A tyrosine at the start of a helix was the landmark of this site, with a small nonpolar patch and several acidic side chains nearby. It belonged to the target, a DUF3846 domain-containing protein from Oscillospiraceae.

Target sequence: MKVVIVEPNKPAYATEIGDDYKSIHDAVGGLIEPIYFLKEQGVVMVGNEEAKLLNMEGNRRFPEGIVAGPFIICGDNGEDFCSLTDEQCAKYVDMFSQPHTITQDEVEQDMKIEISFF

The starting design was an 85-residue helical minibinder that met the target with its second and third helices.

Starting sequence: MKEKLAQIIDKFIELLQAAKNFEEQKVVVREFAKAYEKLHAENPNDKFLKDQEDAVLREQAKFFKTRNAEAMLKFARELKAKLLQ

Computed backbone of the complex, before any changes:
């Protein structure tokens, strides 16, 4: 499936990955978390659910908070993740073309407290 | 492996039912998915763990989207039933 990859300190780029959840998991470096900061219907960000816990670099700043670690942008058809269109790829490559400067202190302040049960 | 995964699923169901809000449910679901990954890493050639991996990841991601704890509980019970066949 066609996705846009957004990595810390790098411009975004479009690429193809496998269309299974393992491929998405590997692209973000762990367990995935859908992130609903984009306004476009049928488009979603997918990040690493443990990015802040694992002390990953700050990636991009949003009004809703900081996203740490790599994330992808893909389609969301309501049931599964799917390809972006070529037009959507171009839009989000442009939108995320400029990396943000985010300190580790800012990432840590954005982190939530969590409880482990296992 | 079978006994270990059954215990992980039982604990997951218990904790998910006891969670008071979505933030607590997220922690429970994360820890279940992590326990599954750890068990798979400890048993890399186990066919059941390999065959069910994508479904576990999918249902974890869907739960974070939909907040549907009942669907996640249904998945967990079905996974245990498949395990014990």
């Amino acid at each position: 499936m066609k996705v846009v990859i957004v990595e810390p300190n790098k411009p975004a780029y479009a690429t193809e990955i496998g269309d299974d959840y393992k491929s998405i998991h590997d692209a973000v470096g762990g367990l995935i978390e859908p992130i609903y900061f984009l306004k476009e219907q049928g488009v979603v960000m997918v990040g690493n659910e443990e990015a802040k816990l694992l002390n990953m670099e700050g990636n991009r700043r949003f009004p809703e908070g900081i996203v740490a670690g790599p994330f992808i942008i893909c389609g969301d058809n309501g049931e599964d993740f799917c390809s972006l269109t070529d037009e959507q790829c171009a839009k989000y490559v442009d939108m995320f073309s400029q990396p943000h400067t985010i300190t580790q202190d800012e990432v840590e302040q954005d982190m939530k407290i969590e409880i482990s049960f296992f | 492996m079978k006994e270990k995964l059954a215990q992980i699923i039982d604990k997951f169901i218990e904790l998910l039912q006891a969670a008071k809000n979505f933030e607590e449910q997220k922690v429970v679901v994360r820890e279940f998915a992590k326990a599954y990954e750890k068990l798979h890493a400890e048993n890399p050639n186990d066919k059941f763990l390999k065959d069910q991996e994508d479904a576990v990841l999918r249902e974890q991601a869907k739960f974070f989207k939909t907040r549907n704890a009942e669907a996640m509980l249904k998945f967990a019970r079905e996974l245990k039933a498949k395990l014990l066949q």

All structures and outcomes here came from computation, not experiment. Each trial was compared with the baseline, the best design up to that point, and its changes were carried forward only if it became the new baseline.

The first trial put histidine in place of Lys34, in the binder's second helix. Next to the baseline, this variant was predicted to bind equally well. The lysine's salt bridge to the target's Glu50 gave way to a hydrogen bond and a contact with Leu31. The binder's Arg30 picked up a salt bridge to Glu50, while its Lys26 lost one to Glu33, so gains and losses may have cancelled.

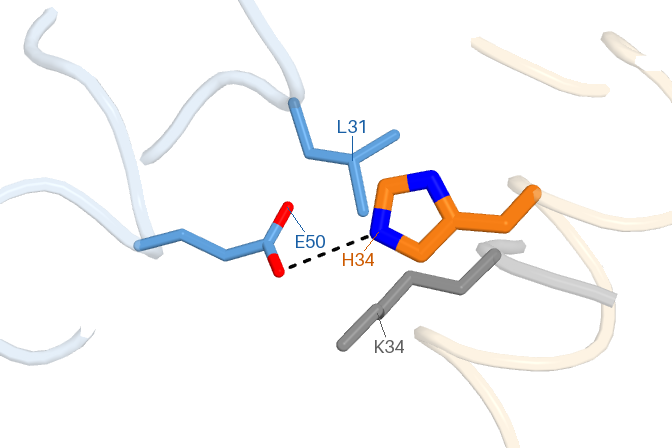
Histidine in place of Lys34 near Leu31 and Glu50, with the old side chain gray, the new one orange and the target's residues blue. In every panel, a dashed line is a polar contact in that particular model; the discussion ignores those that don't recur across predictions.

With methionine in place of Ala61, in the third helix, the computed outcome was no change. Alanine already lay against the target's Tyr21 and Ile32, and methionine also reached Pro34 and Phe81. There was evidently room for a longer nonpolar side chain, but no clear reward for it.

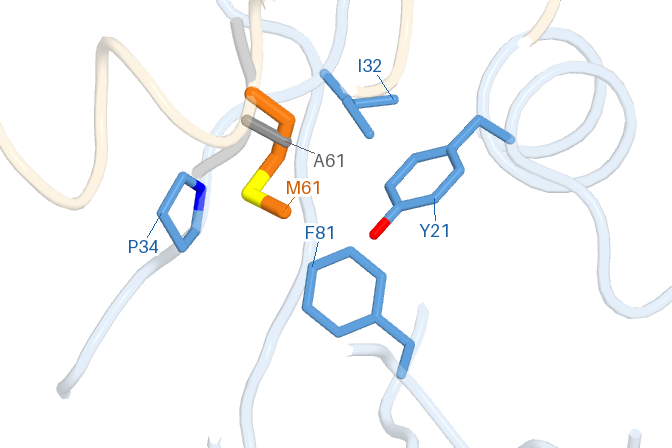
Methionine in place of Ala61, with the target's Tyr21, Ile32, Pro34 and Phe81.

The next trial combined threonine in place of Gln60 with methionine in place of Lys65. Predicted affinity was neither raised nor lowered. Threonine gave up the glutamine's hydrogen bond to the backbone of the target's Ile32. Methionine exchanged the lysine's bonds to the target's Asp76 and Gly78 backbone for nonpolar contact with Pro34 and Phe81, which may have offset the polar losses.

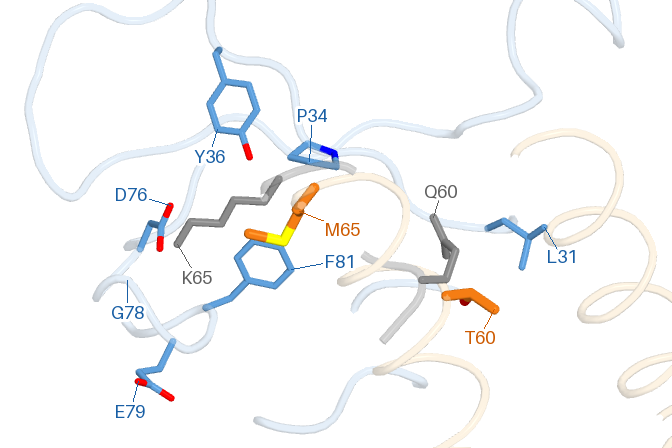
Threonine in place of Gln60 and methionine in place of Lys65, with target residues including Leu31, Pro34, Asp76 and Phe81.

Arginine in place of Glu37, in the second helix, was strongly unfavorable for predicted binding. The glutamate had hydrogen-bonded to the target's His25. The variant could not be placed reliably, so its contacts were unknown, but a long, positive side chain plausibly made a poor partner for that histidine.

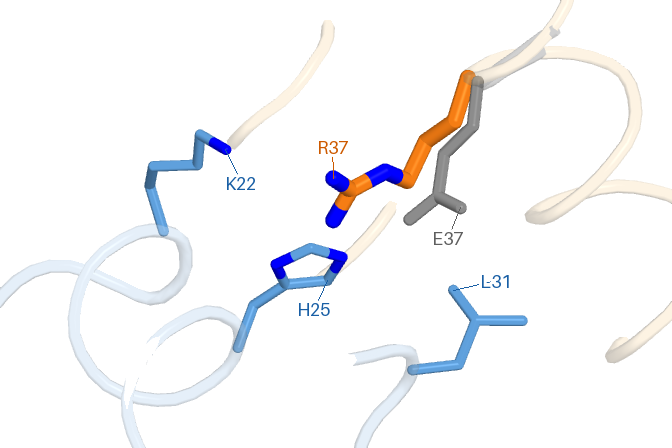
Arginine in place of Glu37, laid onto the earlier design's pose near the target's Lys22, His25 and Leu31.

A variant with phenylalanine in place of Leu16 and aspartate in place of Glu53 was expected to bind about as well as the baseline. Position 16, in the first helix, made no lasting contact either way. The shorter acid at 53 only grazed the target's Lys22, against which glutamate had rested, suggesting that close contact there was dispensable.

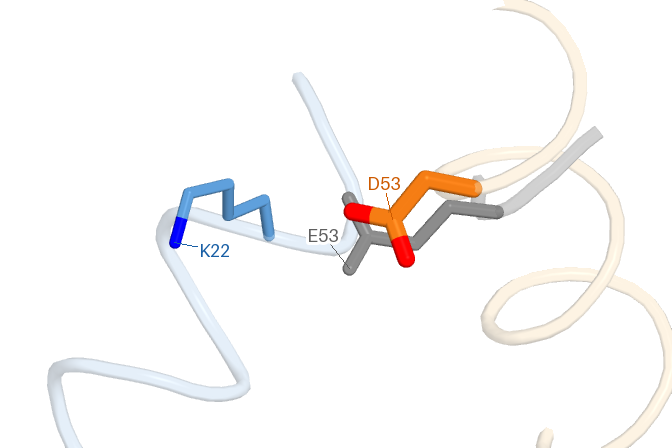
Aspartate in place of Glu53, with the target's Lys22.

The modelled result of phenylalanine in place of Val28 was no change. Neither side chain at this second-helix position engaged the target steadily, and a new contact between the binder's Asp54 and the target's Asp20 made no evident difference.

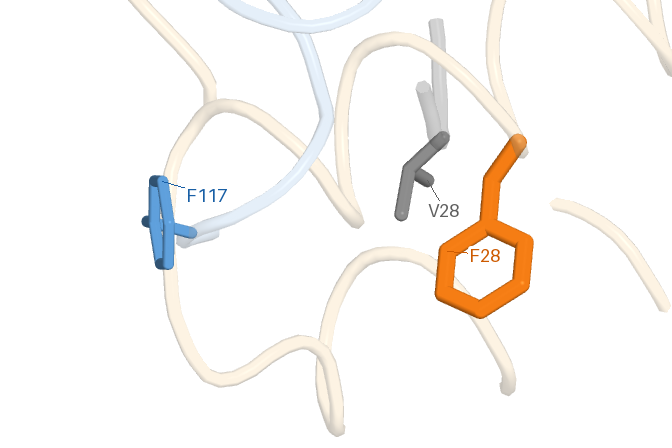
Phenylalanine in place of Val28, with the target's Phe117.

Isoleucine in place of Val27 left the computed affinity about where it was. Valine had no regular partner, and the slightly larger isoleucine merely brushed the target's Phe117, probably too lightly to matter.

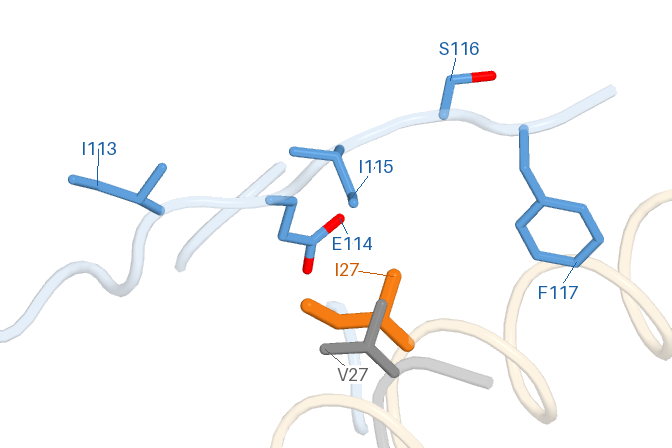
Isoleucine in place of Val27, with the target's stretch from Ile113 to Phe117.

Glycine in place of Ala33 was unfavorable for predicted binding. The alanine's methyl group had rested on the target's Leu31. Glycine removes that group and tends to loosen a helix, and either could have mattered, though the variant's position on the target was too uncertain to tell.

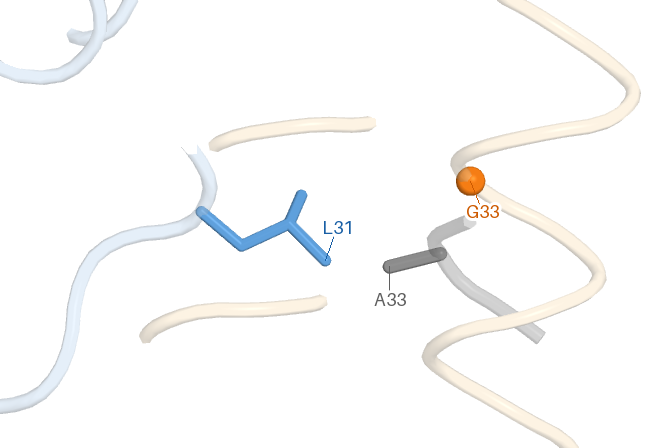
Glycine in place of Ala33, with the target's Leu31.

With histidine in place of Phe64, in the third helix, the design was predicted to bind far better and became the baseline. Phenylalanine had lain against the target's Glu33, Pro34 and Glu49. Histidine kept those contacts and added hydrogen bonds to Glu49 and the backbone of Ile32. The likely advantage was a flat ring that could also satisfy the polar groups around it. Elsewhere, the binder's Lys26 and Lys65 lost their salt bridges, while its Glu23, Glu37 and Asp54 settled against the target's Phe118, His25 and Asp20, respectively.

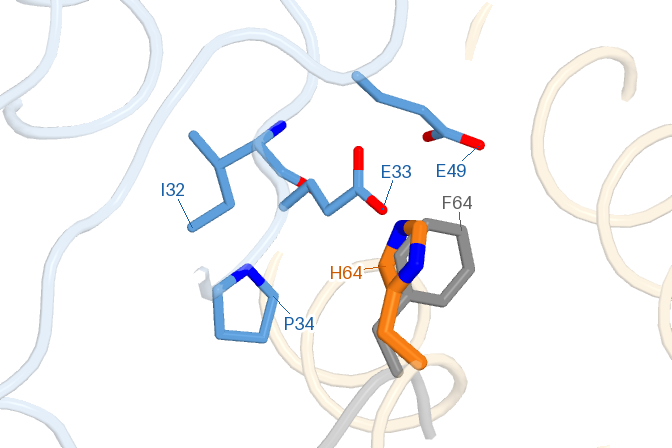
Histidine in place of Phe64, with the target's Ile32, Glu33, Pro34 and Glu49.

For phenylalanine in place of Lys34, the computed outcome was a large loss. In the new baseline, lysine lay along the target's Leu31 and Glu50 and formed a salt bridge with the latter. Phenylalanine only skimmed Leu31 and offered the acid nothing. Since histidine had been tolerated here, the trouble was probably the missing polar group more than the missing charge.

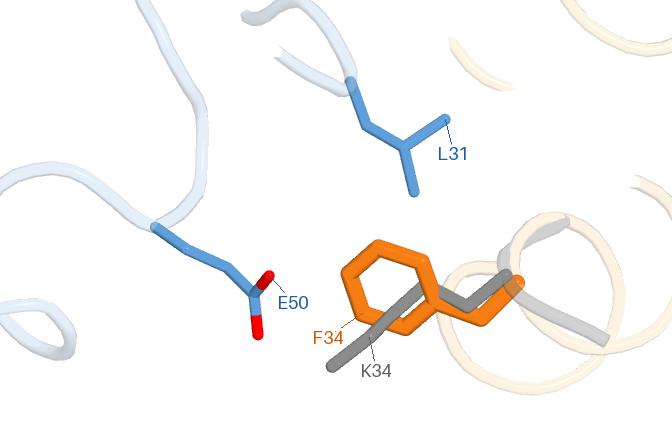
Phenylalanine in place of Lys34, with the target's Leu31 and Glu50.

Phenylalanine in place of Arg58, in the third helix, sharply lowered the predicted affinity. Both side chains lay against the target's Tyr21, but only arginine could make the salt bridge to Asp80 that the baseline now showed. Covering the tyrosine was apparently not enough.

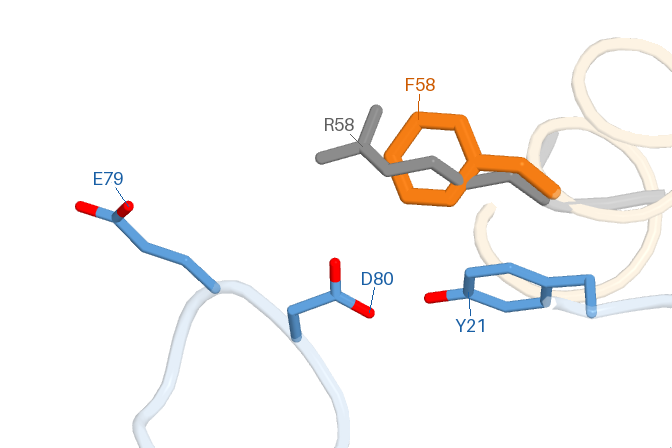
Phenylalanine in place of Arg58, with the target's Tyr21, Glu79 and Asp80.

Arginine in place of Lys26, together with aspartate in place of Glu59, was computed to be unfavorable. Arginine formed a salt bridge to the target's Glu49, which lysine had hardly reached, but the binder's Arg30 lost its own bridge to that acid, and its Glu23 left the target's Phe118. The arginines may have competed. Position 59 stayed clear of the target, although its change could not be ruled out as a cause.

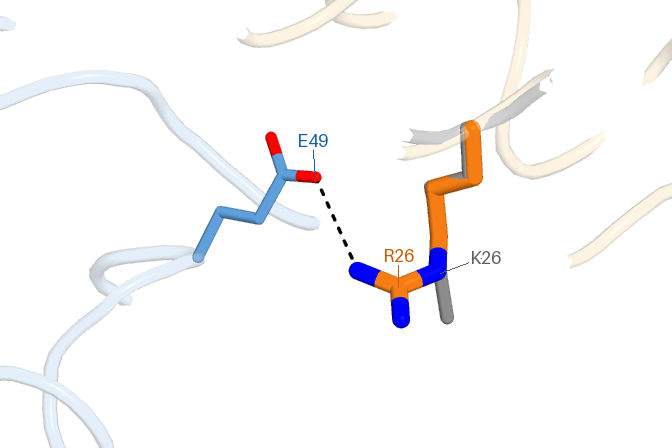
Arginine in place of Lys26, with the target's Glu49.

Next came glutamate in place of Lys2 with histidine in place of Lys34. This variant was predicted to bind better, and both changes entered the baseline. Position 2, in the first helix, had no steady partner before or after. His34 kept the lysine's contacts with the target's Leu31 and Glu50, with a hydrogen bond replacing the salt bridge. The contacts did not explain the gain, and since His34 alone had been neutral in the starting design, neither change could take the credit.

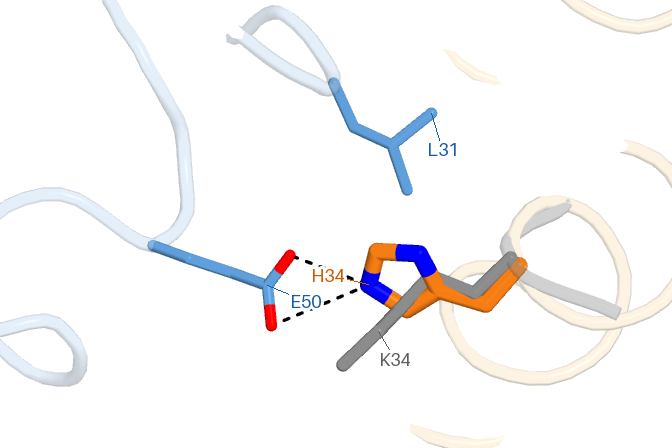
Histidine in place of Lys34, with the target's Leu31 and Glu50.

Leucine in place of Asp54, in the third helix, brought a large loss in modelled binding. The aspartate sat close to the like charge of the target's Asp20, but it also accepted hydrogen bonds from the backbone of Tyr21 and Lys22. Exposed amide groups at the start of a helix suit an acid, and leucine cannot bond to them. No dependable arrangement of the complex emerged, so this explanation remained an inference.

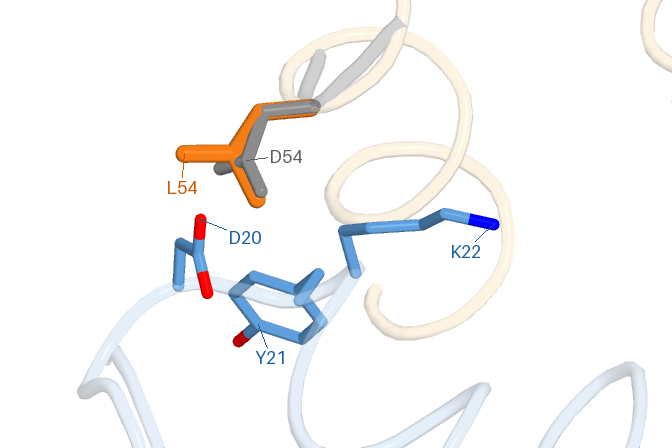
Leucine in place of Asp54, laid onto the earlier design's pose near the target's Asp20, Tyr21 and Lys22.

Isoleucine in place of Asp54 greatly lowered the expected affinity. It touched the target's Asp20 but lost the backbone hydrogen bonds and the contact with Tyr21. The binder's Arg58 also lost its salt bridges to the target's Glu79 and Asp80, and its Lys62 traded a bridge to Glu79 for a backbone hydrogen bond. Both nonpolar replacements suggested that capping the target's helix was worth more than relieving the charge repulsion.

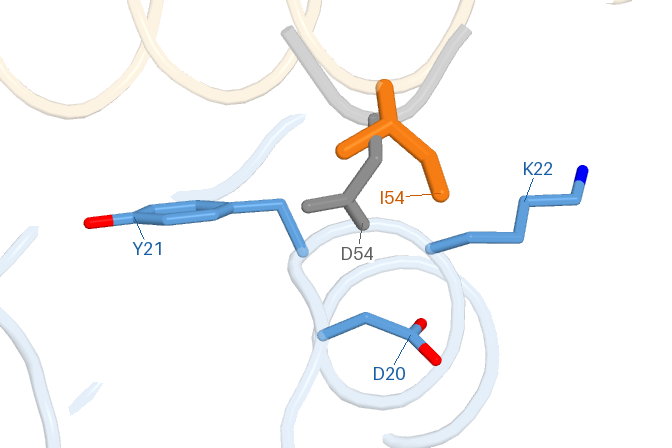
Isoleucine in place of Asp54, with the target's Asp20, Tyr21 and Lys22.

Arginine in place of Gln60 was strongly unfavorable in the prediction. Locally little seemed amiss: it kept the glutamine's contact with the target's Leu31 and its bond to the Ile32 backbone, and turned a hydrogen bond with Glu49 into a salt bridge. The binder's Lys65 also regained the target's Asp76. However, Arg58 lost its bridges to the target's Glu79 and Asp80, and Glu37 lay less closely against the target's His25. The longer side chain may have shifted the binder's seating.

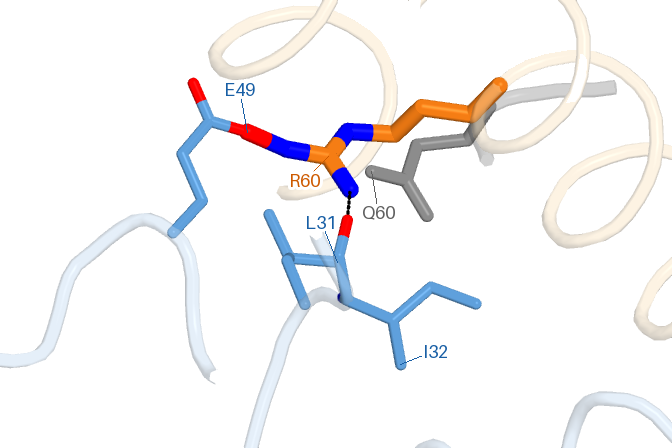
Arginine in place of Gln60, with the target's Leu31, Ile32 and Glu49.

With arginine in place of Lys65, the design was predicted to bind as well as the baseline. Lysine had only grazed the target's Tyr36 and Asp76, whereas arginine made a salt bridge to Asp76 and a hydrogen bond to the Gly78 backbone. Such bonds may be worth little where water competes for them.

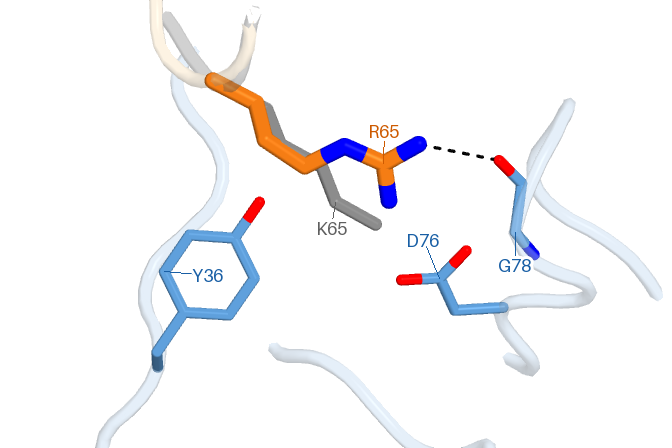
Arginine in place of Lys65, with the target's Tyr36, Asp76 and Gly78.

The computed outcome of lysine in place of His34, with asparagine in place of His64, was a large loss. Lysine restored the salt bridge to the target's Glu50. Asparagine kept the hydrogen bonds to the target's Ile32 and Glu49 but lacked the ring's snug fit against Glu33, Pro34 and Glu49. The binder's Lys26 and Lys65 regained salt bridges, while Arg58 lost its own. The missing ring was a plausible cause, though this pairing did not isolate it.

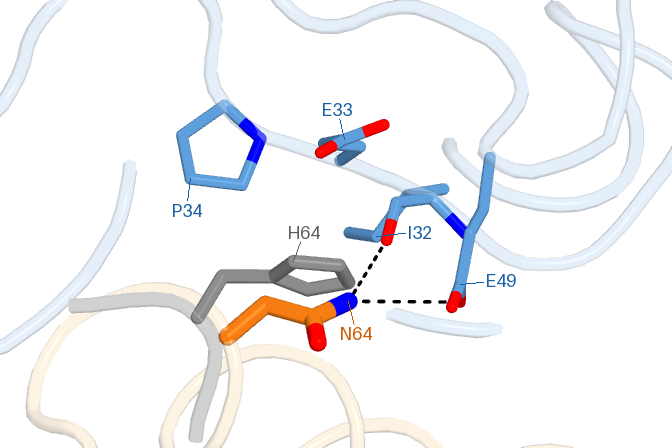
Asparagine in place of His64, with the target's Ile32, Glu33, Pro34 and Glu49.

Lysine in place of Glu53, combined with isoleucine in place of Lys62, lowered the predicted affinity sharply. The first change put a positive charge where glutamate had met the target's Lys22, and the second removed a salt bridge to the target's Glu79. Either could have hurt, and the modelled complex was too uncertain to show the new contacts.

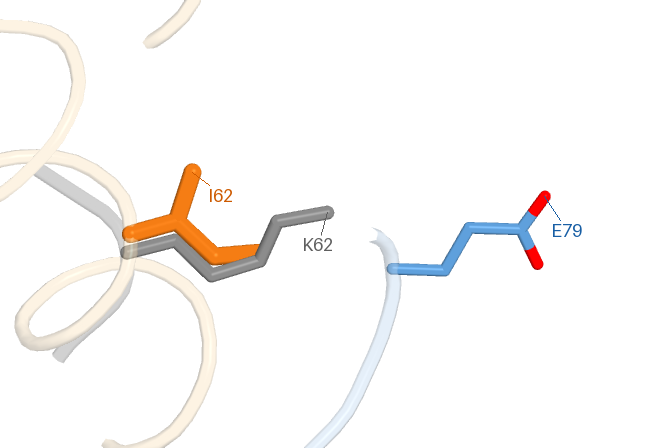
Isoleucine in place of Lys62, with the target's Glu79.

The best design overall carried glutamate in place of Lys2 and histidines in place of Lys34 and Phe64. It was predicted to bind far better than the starting design, with a confidently modelled interface.

Final sequence: MEEKLAQIIDKFIELLQAAKNFEEQKVVVREFAHAYEKLHAENPNDKFLKDQEDAVLREQAKFHKTRNAEAMLKFARELKAKLLQ

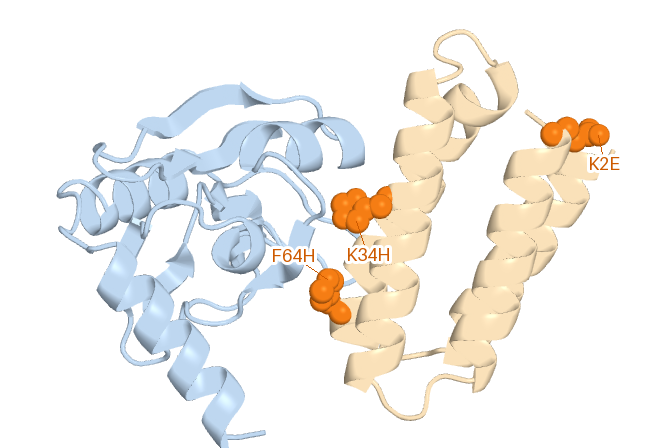
The whole final complex, with the target pale blue, the binder pale orange and the side chains that differ from the start as orange spheres.

Taken together, the predictions favored a binder that paired close fit with the right polar partner. The clearest case was histidine at binder position 64, lying against the target's Pro34 while bonding to Ile32 and Glu49. They also favored aspartate at 54 to cap the target's helix at Tyr21 and Lys22, glutamate at 37 for His25, and histidine or lysine at 34 for Glu50. Arginine at 58 suited the target's Glu79 and Asp80, and several of the largest predicted losses coincided with its letting go of them. Alanine at 33 and glutamine at 60 fitted beside the target's Leu31, and alanine sufficed at 61. The binder's Arg30, Leu57, Glu53 and Lys62 completed the interface, though none was changed on its own.

The predictions disfavored nonpolar replacements at 34, 54 and 58, glycine at 33, and arginine at 37 or 60. Extra bulk at 27, 28 or 61 brought no computed benefit, nor did an added salt bridge at 65. A new contact was best judged together with what the rest of the interface gave up for it.